# Shaping a nanobody against a DUF2203 domain-containing protein

The target was a DUF2203 domain-containing protein from Actinomycetota.

Target sequence: MGRIFTVEEARALMPALLERADEFVSLRGDLAELVRDLREHGVSESGGLPEAKAFEARLDEILGWFEAHGIEIKGVAPLLVDFPSVLDGVSVRLCWLEGDRDLAWYHREDLGFAGRRPLRRA

Starting nanobody, numbered sequentially along the chain: QVQLVESGGGLVQAGGSLRLSCAASGSIRIGNPMGWYRQAPGKQRELVAAIFFGDLIIYADSVKGRFTLSRDNAKNTVYLQMNSLKPEDTAVYYCNVLSRGDYWGQGTQVTVSS

Predicted starting complex, target first:
Amino acid sequence: MGRIFTVEEARALMPALLERADEFVSLRGDLAELVRDLREHGVSESGGLPEAKAFEARLDEILGWFEAHGIEIKGVAPLLVDFPSVLDGVSVRLCWLEGDRDLAWYHREDLGFAGRRPLRRA
Amino acid sequence: QVQLVESGGGLVQAGGSLRLSCAASGSIRIGNPMGWYRQAPGKQRELVAAIFFGDLIIYADSVKGRFTLSRDNAKNTVYLQMNSLKPEDTAVYYCNVLSRGDYWGQGTQVTVSS
């Protein structure tokens, strides 16, 4: 059973979310470069398999933060997360996609990202 | 709790092929890294192949060009296509979720006869 957020509650978490998302994106890029170099050259300036596993573990810890707060993870490349919510009696997801500057979108629970619409102005 | 079910092992002649499958279920996140290790009698368990975020794959040098790892994200399943098998590939093959602690499957025996 997941947490249900008001828009205000979800927006209050945005500074913390953006901080974690920035770290996630940075580490994901570091991992991608490390793994690609290991695959193509057998070596990397950033290390080997143990370092790749460490990057993965840290990325997983960050994803754990989202889940611990009741935020649903819908994608990781790009990062896409949803806050379960209810607007006007309808079950929705307040959604944030990597690159969004704030929480400004939602979609009905039954439609997914394709049904994404702007949140109303406060 | 993560559950891992390996299948596809068996006895095959050198030069032959096998396809291993590992289905993951339970508390697994989209994009969690998965891979295959193997352990021959009297030897340490070693990495064979692993798939990371974005379907980036690493292979052990001893299997490059012969083994192919793939993933079906919709089924949380990884496959190891093993071609041009050699007697030294004989081992128990284990599936693992690399980022979620030491979740291991029961293993599947691969025996390559000369």

Every structure and outcome here came from computational prediction, and no binding was measured.

## The CDR loops

The first variant combined R29N in the binder's CDR1 with L56Y in CDR2. The starting design, which served as the baseline, had no reliable placement on the target, so neither old residue had contacts to report. The variant ranked lower. Its placement was also uncertain, leaving no structural explanation.

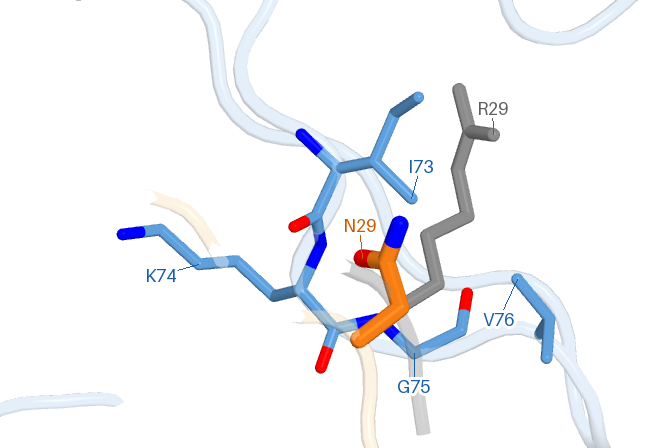
R29N near target I73, K74, G75 and V76, with the old binder overlaid on the new pose, the old side chain gray, the new one orange and target residues blue. Throughout, dashed lines are the polar contacts of just the one model drawn; the text goes by what most predictions agree on, which may be fewer bonds.

R100D reversed a charge in CDR3, at an arginine with no established partner. It was predicted to bind more weakly than the baseline. The binder still lacked a dependable position, so contacts could not say why.

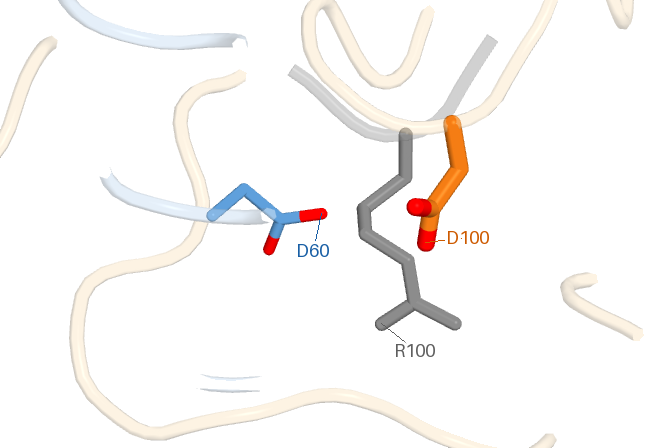
R100D shown with target D60.

In CDR2, F52D exchanged an aromatic ring, its surroundings unknown, for a small acid. The design ranked lower. Losing hydrophobic surface may have hurt, although there was no trustworthy complex to check that against.

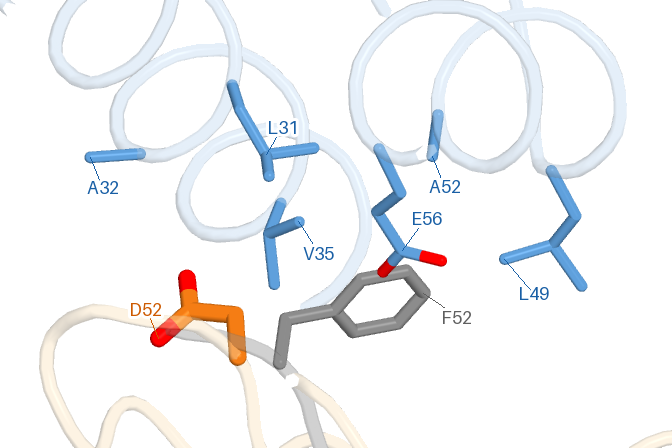
F52D with target L31, V35, L49, A52 and E56.

F53W enlarged the neighboring ring, whose contacts were equally unclear. Predicted binding weakened. The docking remained unresolved and offered no reason, and the starting sequence stayed the baseline.

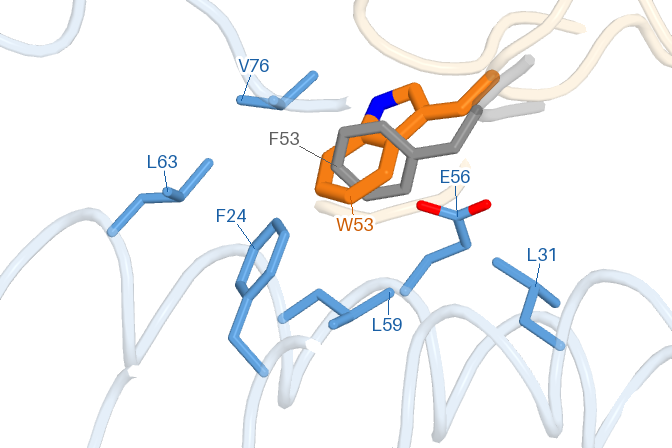
F53W among target F24, L31, L59, L63 and V76.

N32S and P33S put adjacent serines into CDR1, replacing an asparagine and a proline with no known partners. This variant ranked far higher and became the baseline. The binder now took a defined position, with its S33 hydrogen bonding to target E56 and its S32 making no consistent contact. Removing proline frees the backbone and restores an amide hydrogen, which may have helped the loop settle against the glutamate, but the two mutations were not tested separately.

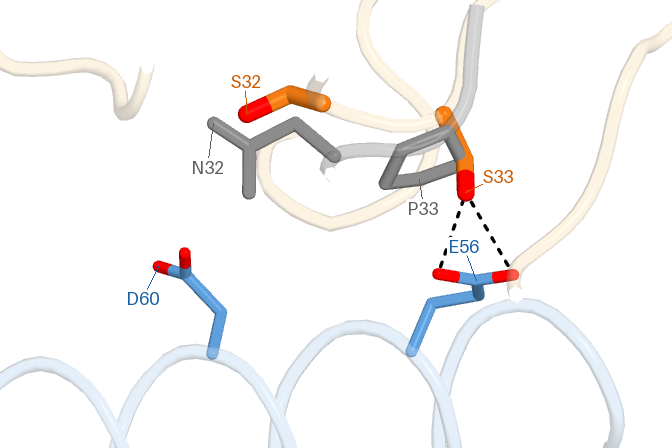
P33S and N32S beside target E56 and D60.

## CDR1, CDR2 and the target's helices

The next variant carried R29H, F53I, L56E and I57F. In the baseline, binder R29 formed salt bridges with target D60 and E67, hydrogen bonded to the D60 backbone and lay against L63. Binder F53 sat among target F24, R28, L59 and V76, with a backbone hydrogen bond to target E56. Binder L56 rested on target V35, R36 and R39, while binder I57 only grazed R39.

The combination was predicted to bind more tightly, and all four mutations were carried forward. H29 hydrogen bonded to target D60 and E67 and packed against them, L63 and I73. I53 kept the backbone bond and contacted target R28, E56, L59 and V76. The binder's new E56 lay against target A32, V35 and R36 and formed salt bridges with R36 and R39, and F57 met R39 through packing and a backbone hydrogen bond. Nearby, binder I30 gained contact with target I73 and K74. An acid plausibly suited the arginines better than leucine had, though no single mutation could be credited.

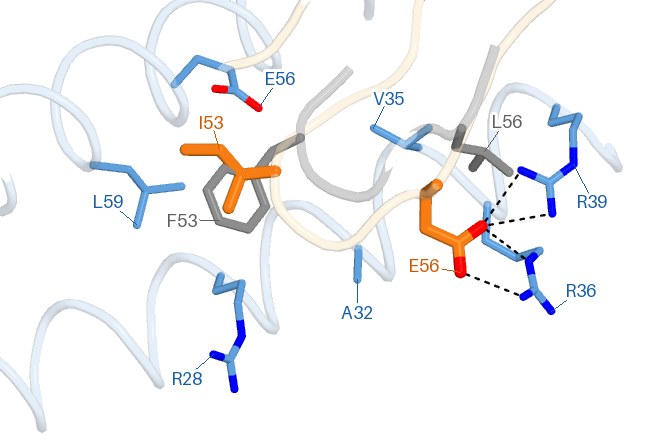
F53I and L56E with target R28, V35, R36, R39, E56 and L59.

G31N added a side chain where the binder had only brushed target V76, and F52Y added a hydroxyl to a ring nestled against target L31, V35, L49, A52 and E56. Together they ranked lower. N31 packed against V76, but Y52 lost L49, and binder I53 lost its backbone bond to target E56. Either the hydroxyl in a largely nonpolar patch or the loss of a flexible glycine could have shifted the loops.

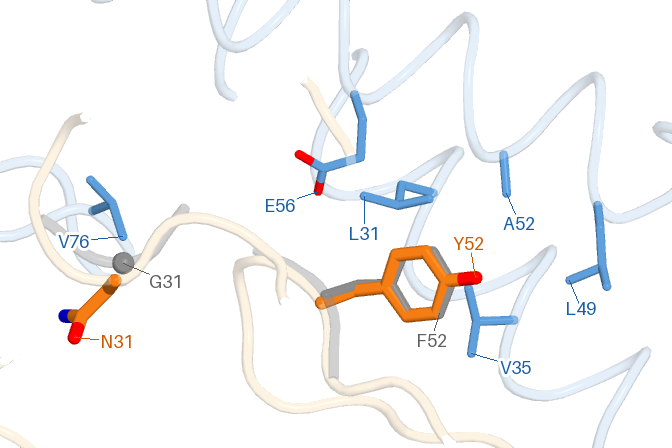
F52Y and G31N with target L31, V35, L49, A52, E56 and V76.

Within CDR2, G54L replaced a glycine that skimmed target A77, while E56K reversed the charge of the binder glutamate paired with target R36 and R39. Predicted binding was far weaker, and the binder could no longer be placed reliably. Lysine would be expected to repel those arginines, and leucine may have crowded the loop.

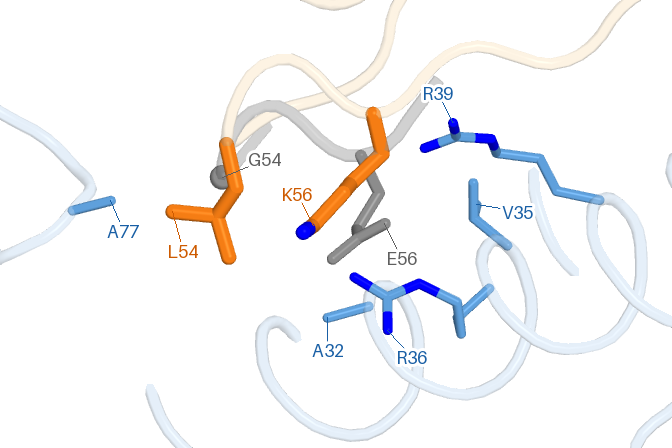
E56K and G54L near target A32, V35, R36, R39 and A77.

H29R, I53P, L98N and S99D altered all three loops. Binder H29 had hydrogen bonded to target D60 and E67, and I53 had combined packing around target L59 and V76 with its backbone bond to target E56. In CDR3, L98 had no stable partner, while S99 lay against target E56 and D60. The variant ranked far below the baseline and gave no credible complex. Proline cannot donate a backbone hydrogen bond, and D99 would have faced acidic neighbors, so both were reasonable suspects.

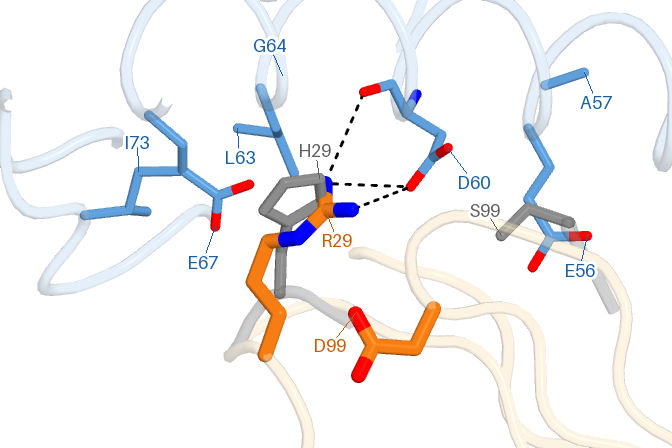
H29R and S99D with target E56, D60, L63, E67 and I73.

## CDR2 packing and the surrounding charges

F52L shrank the binder ring on the patch around target L31, V35, L49 and A52, and F57W enlarged the one against target R39. The pair ranked far lower. W57 preserved the packing and backbone bond with R39, whereas L52 retained target L31, V35 and E56 but no longer reached L49 or A52. Binder I53 also lost contact with target R28. Poorer filling of the patch seemed a likely cause, although a cost from tryptophan could not be excluded.

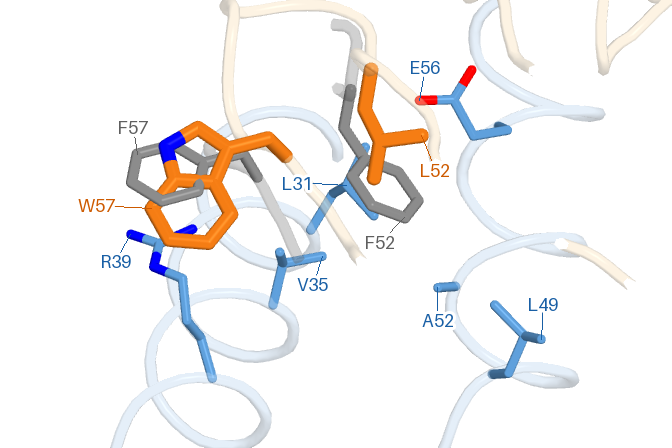
F52L and F57W with target L31, V35, R39, L49 and A52.

Two binder isoleucines changed in I30L and I53D. The former had leaned on target I73 and K74, the latter on target R28, E56, L59 and V76. This design was predicted to bind much more weakly, and its position became uncertain. Aspartate would have put a negative charge beside hydrophobic residues and target E56, which looked more disruptive than swapping isoleucine for leucine, but the effects could not be separated.

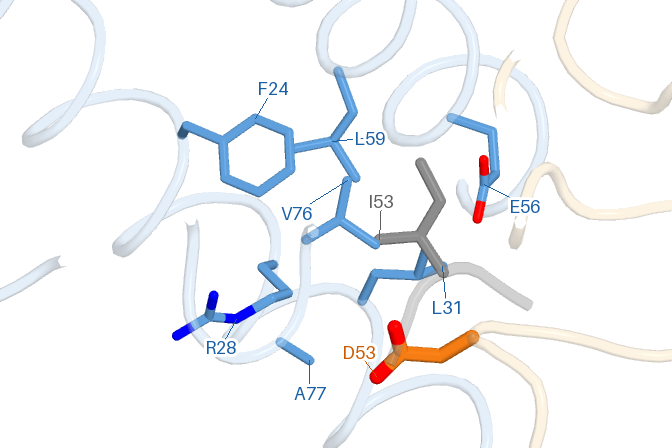
I53D among target F24, R28, E56, L59 and V76.

I53K alone placed a positive charge at the same site, between target R28, E56, L59 and V76. It ranked lower. K53 kept the backbone bond and formed salt bridges with target E56 and D60, but gave up packing on R28 and V76. Meanwhile, target D60 lost its hydrogen bond to binder H29 and its salt bridge to binder R100, though it gained a hydrogen bond to S99. Lysine apparently competed for an acid that was already engaged, while fitting the site less well than isoleucine.

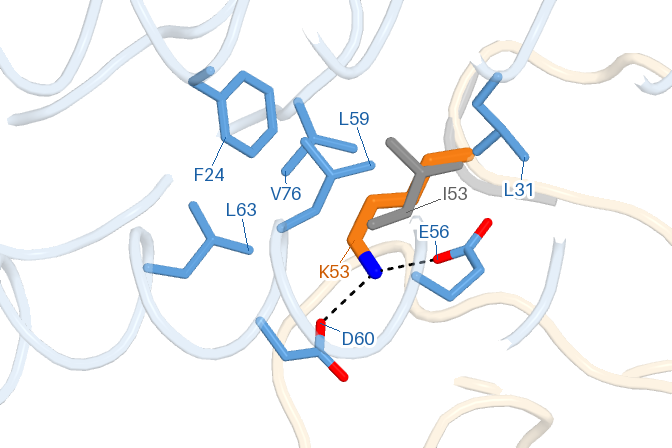
I53K with target F24, E56, L59, D60 and V76.

F52Q substituted a polar amide for the binder ring that covered target L31, V35, L49, A52 and E56. The ranking fell sharply, and no dependable binding mode remained. As a lone mutation, it gave direct evidence that the prediction relied on F52, probably because glutamine could not supply a broad nonpolar face for this patch.

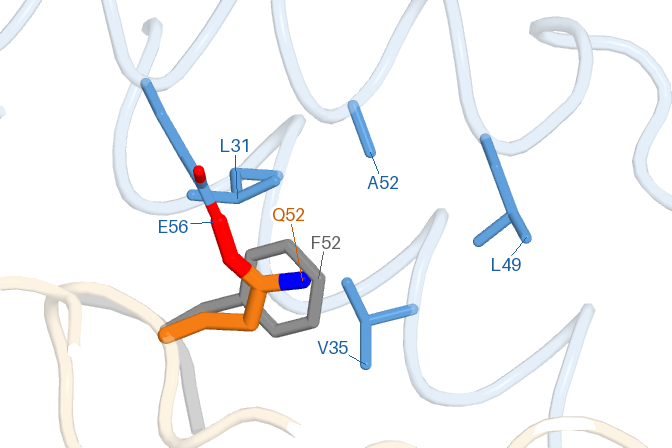
F52Q beside target L31, V35, L49, A52 and E56.

E56D shortened the binder acid that lay along target A32, V35 and R36 and paired with R36 and R39. It came with S99N, at the CDR3 serine touching target E56 and D60. Modelled binding weakened. D56 kept the salt bridges but packed only against V35, and N99 had the same neighbors as serine. Binder F52 lost target L31 and A52, and F57 lost its backbone bond to target R39. Reaching the arginines with a shorter side chain may have pulled CDR2 out of position, though S99N could have contributed.

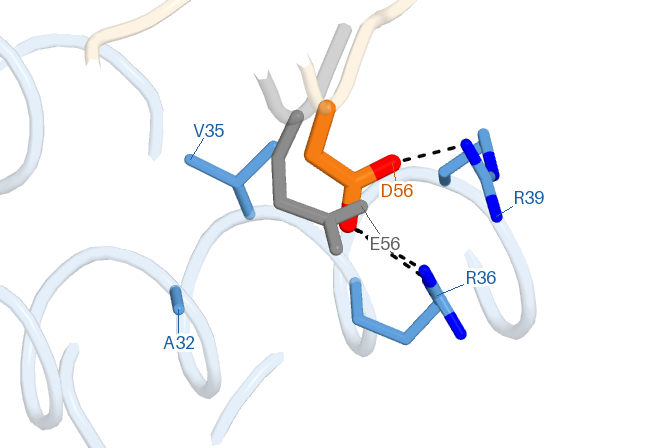
Binder E56D with target A32, V35, R36 and R39.

## CDR1 and the target's acidic residues

S33G removed the side chain of the binder serine that hydrogen bonded to and rested against target E56. The variant ranked higher and became the baseline. G33 bonded to the same glutamate through its backbone. Binder L98 gained contact with target E56 and binder I58 traded target L38 for R39, while H29 lost its packing against target D60 and E67. Glycine's small size and flexibility may have allowed a closer fit, and the serine hydroxyl appeared dispensable.

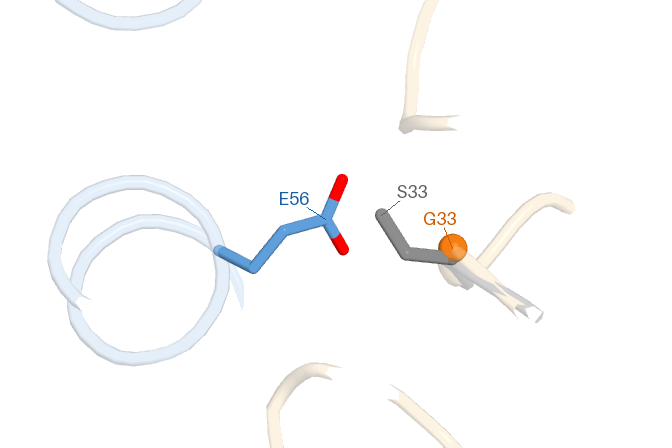
S33G next to target E56.

H29R restored the original arginine in place of a histidine that hydrogen bonded to target D60 and E67 and touched L63 and I73. The ranking was essentially unchanged, so the baseline kept H29. R29 formed salt bridges with D60 and E67 and packed against L63 and E67. Either side chain seemed able to satisfy these acids, with no evident advantage from a full positive charge.

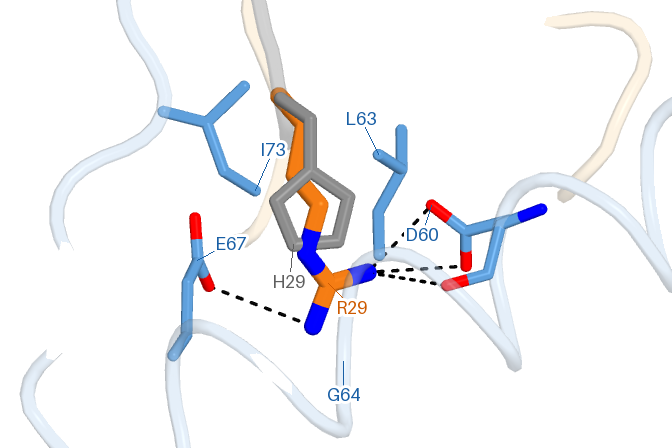
H29R with target D60, L63, G64, E67 and I73.

S32P introduced proline where the binder lightly touched target E56 and D60, alongside F52Y at the ring now contacting target L31, V35, A52 and E56. The result was far weaker predicted binding, without a reliable placement. Tyrosine had now appeared in two lower-ranked variants, though never alone. Its hydroxyl may have suited the patch poorly, and proline may have distorted CDR1 next to the backbone bond made by G33.

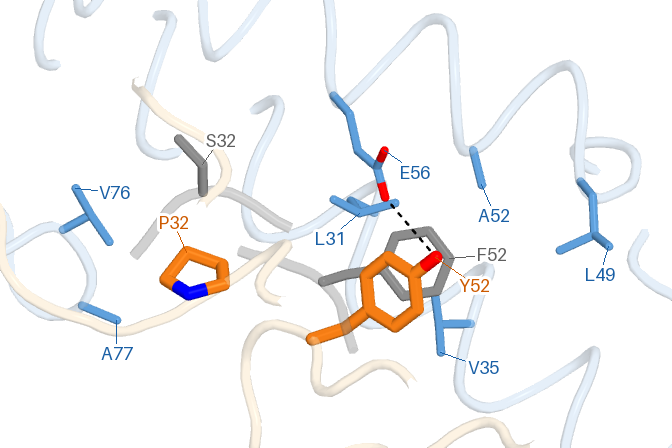
F52Y and S32P with target L31, V35, A52, E56 and V76.

H29K, G31D and S32F reworked CDR1, accompanied by S99N in CDR3. Binder H29 had bonded to target D60 and E67, G31 had grazed target V76, and S32 and S99 had both met target E56 and D60, the former only faintly. The design ranked far lower.

K29 left the acids and hydrogen bonded to the backbone of target I73, while D31 remained in marginal contact with V76. F32 packed against target L63 and V76, and N99 touched target E56, A57 and D60 and bonded to the E56 backbone. However, binder I30 lost target I73 and K74, and framework Y37 lost its hydrogen bond to target K53. The new contacts probably came at the cost of displacing CDR1, though responsibility could not be assigned to one mutation.

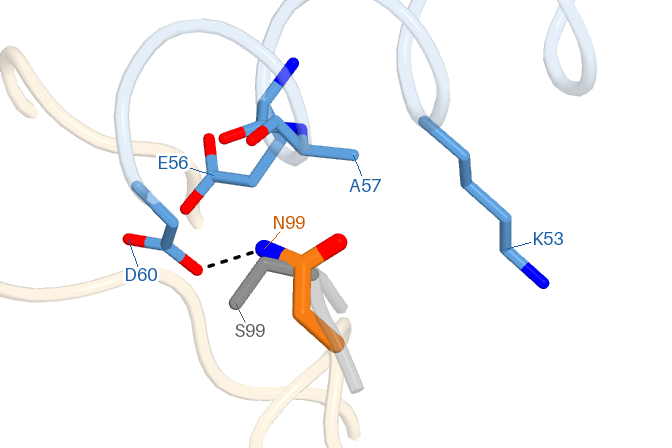
S99N near target K53, E56, A57 and D60.

## The whole interface

The best design was the baseline established by S33G. It differed from the start by R29H, N32S, P33G, F53I, L56E and I57F, ranked far higher, and had a confidently predicted interface.

Final sequence: QVQLVESGGGLVQAGGSLRLSCAASGSIHIGSGMGWYRQAPGKQRELVAAIFIGDEFIYADSVKGRFTLSRDNAKNTVYLQMNSLKPEDTAVYYCNVLSRGDYWGQGTQVTVSS

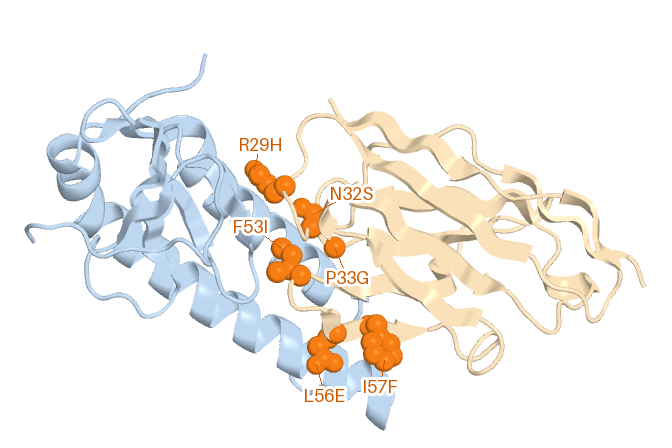
The final complex, with the target pale blue, the binder pale orange and side chains that differ from the start shown as orange spheres.

The predictions favored a CDR2 that combined hydrophobic packing with a well-placed acid. Binder position 52 did best with phenylalanine against target L31, V35 and A52, and every variant that replaced it ranked lower. Position 53 suited a hydrophobic residue such as isoleucine near target L59 and V76, with its backbone free to bond to target E56. At binder position 56, the preferred designs had glutamate reaching target R36 and R39, supported by F57 and I58 against R39.

In CDR1, the predictions favored histidine or arginine at position 29 facing target D60 and E67, isoleucine at 30 against target I73 and K74, and small residues from 31 to 33, especially glycine at 33 beside target E56. Binder L98 and S99 lay along the same acidic stretch, while framework Y37 and L47 met target K53 and L49, respectively.

The changes to avoid, by these predictions, were polar replacements at binder position 52 and charge at 53. Evidence from combined mutations also argued against proline at 32, 33 or 53, added bulk at 31 or 54, and lysine or a shorter acid at 56. New salt bridges were not enough to improve predicted binding when they came at the expense of existing packing.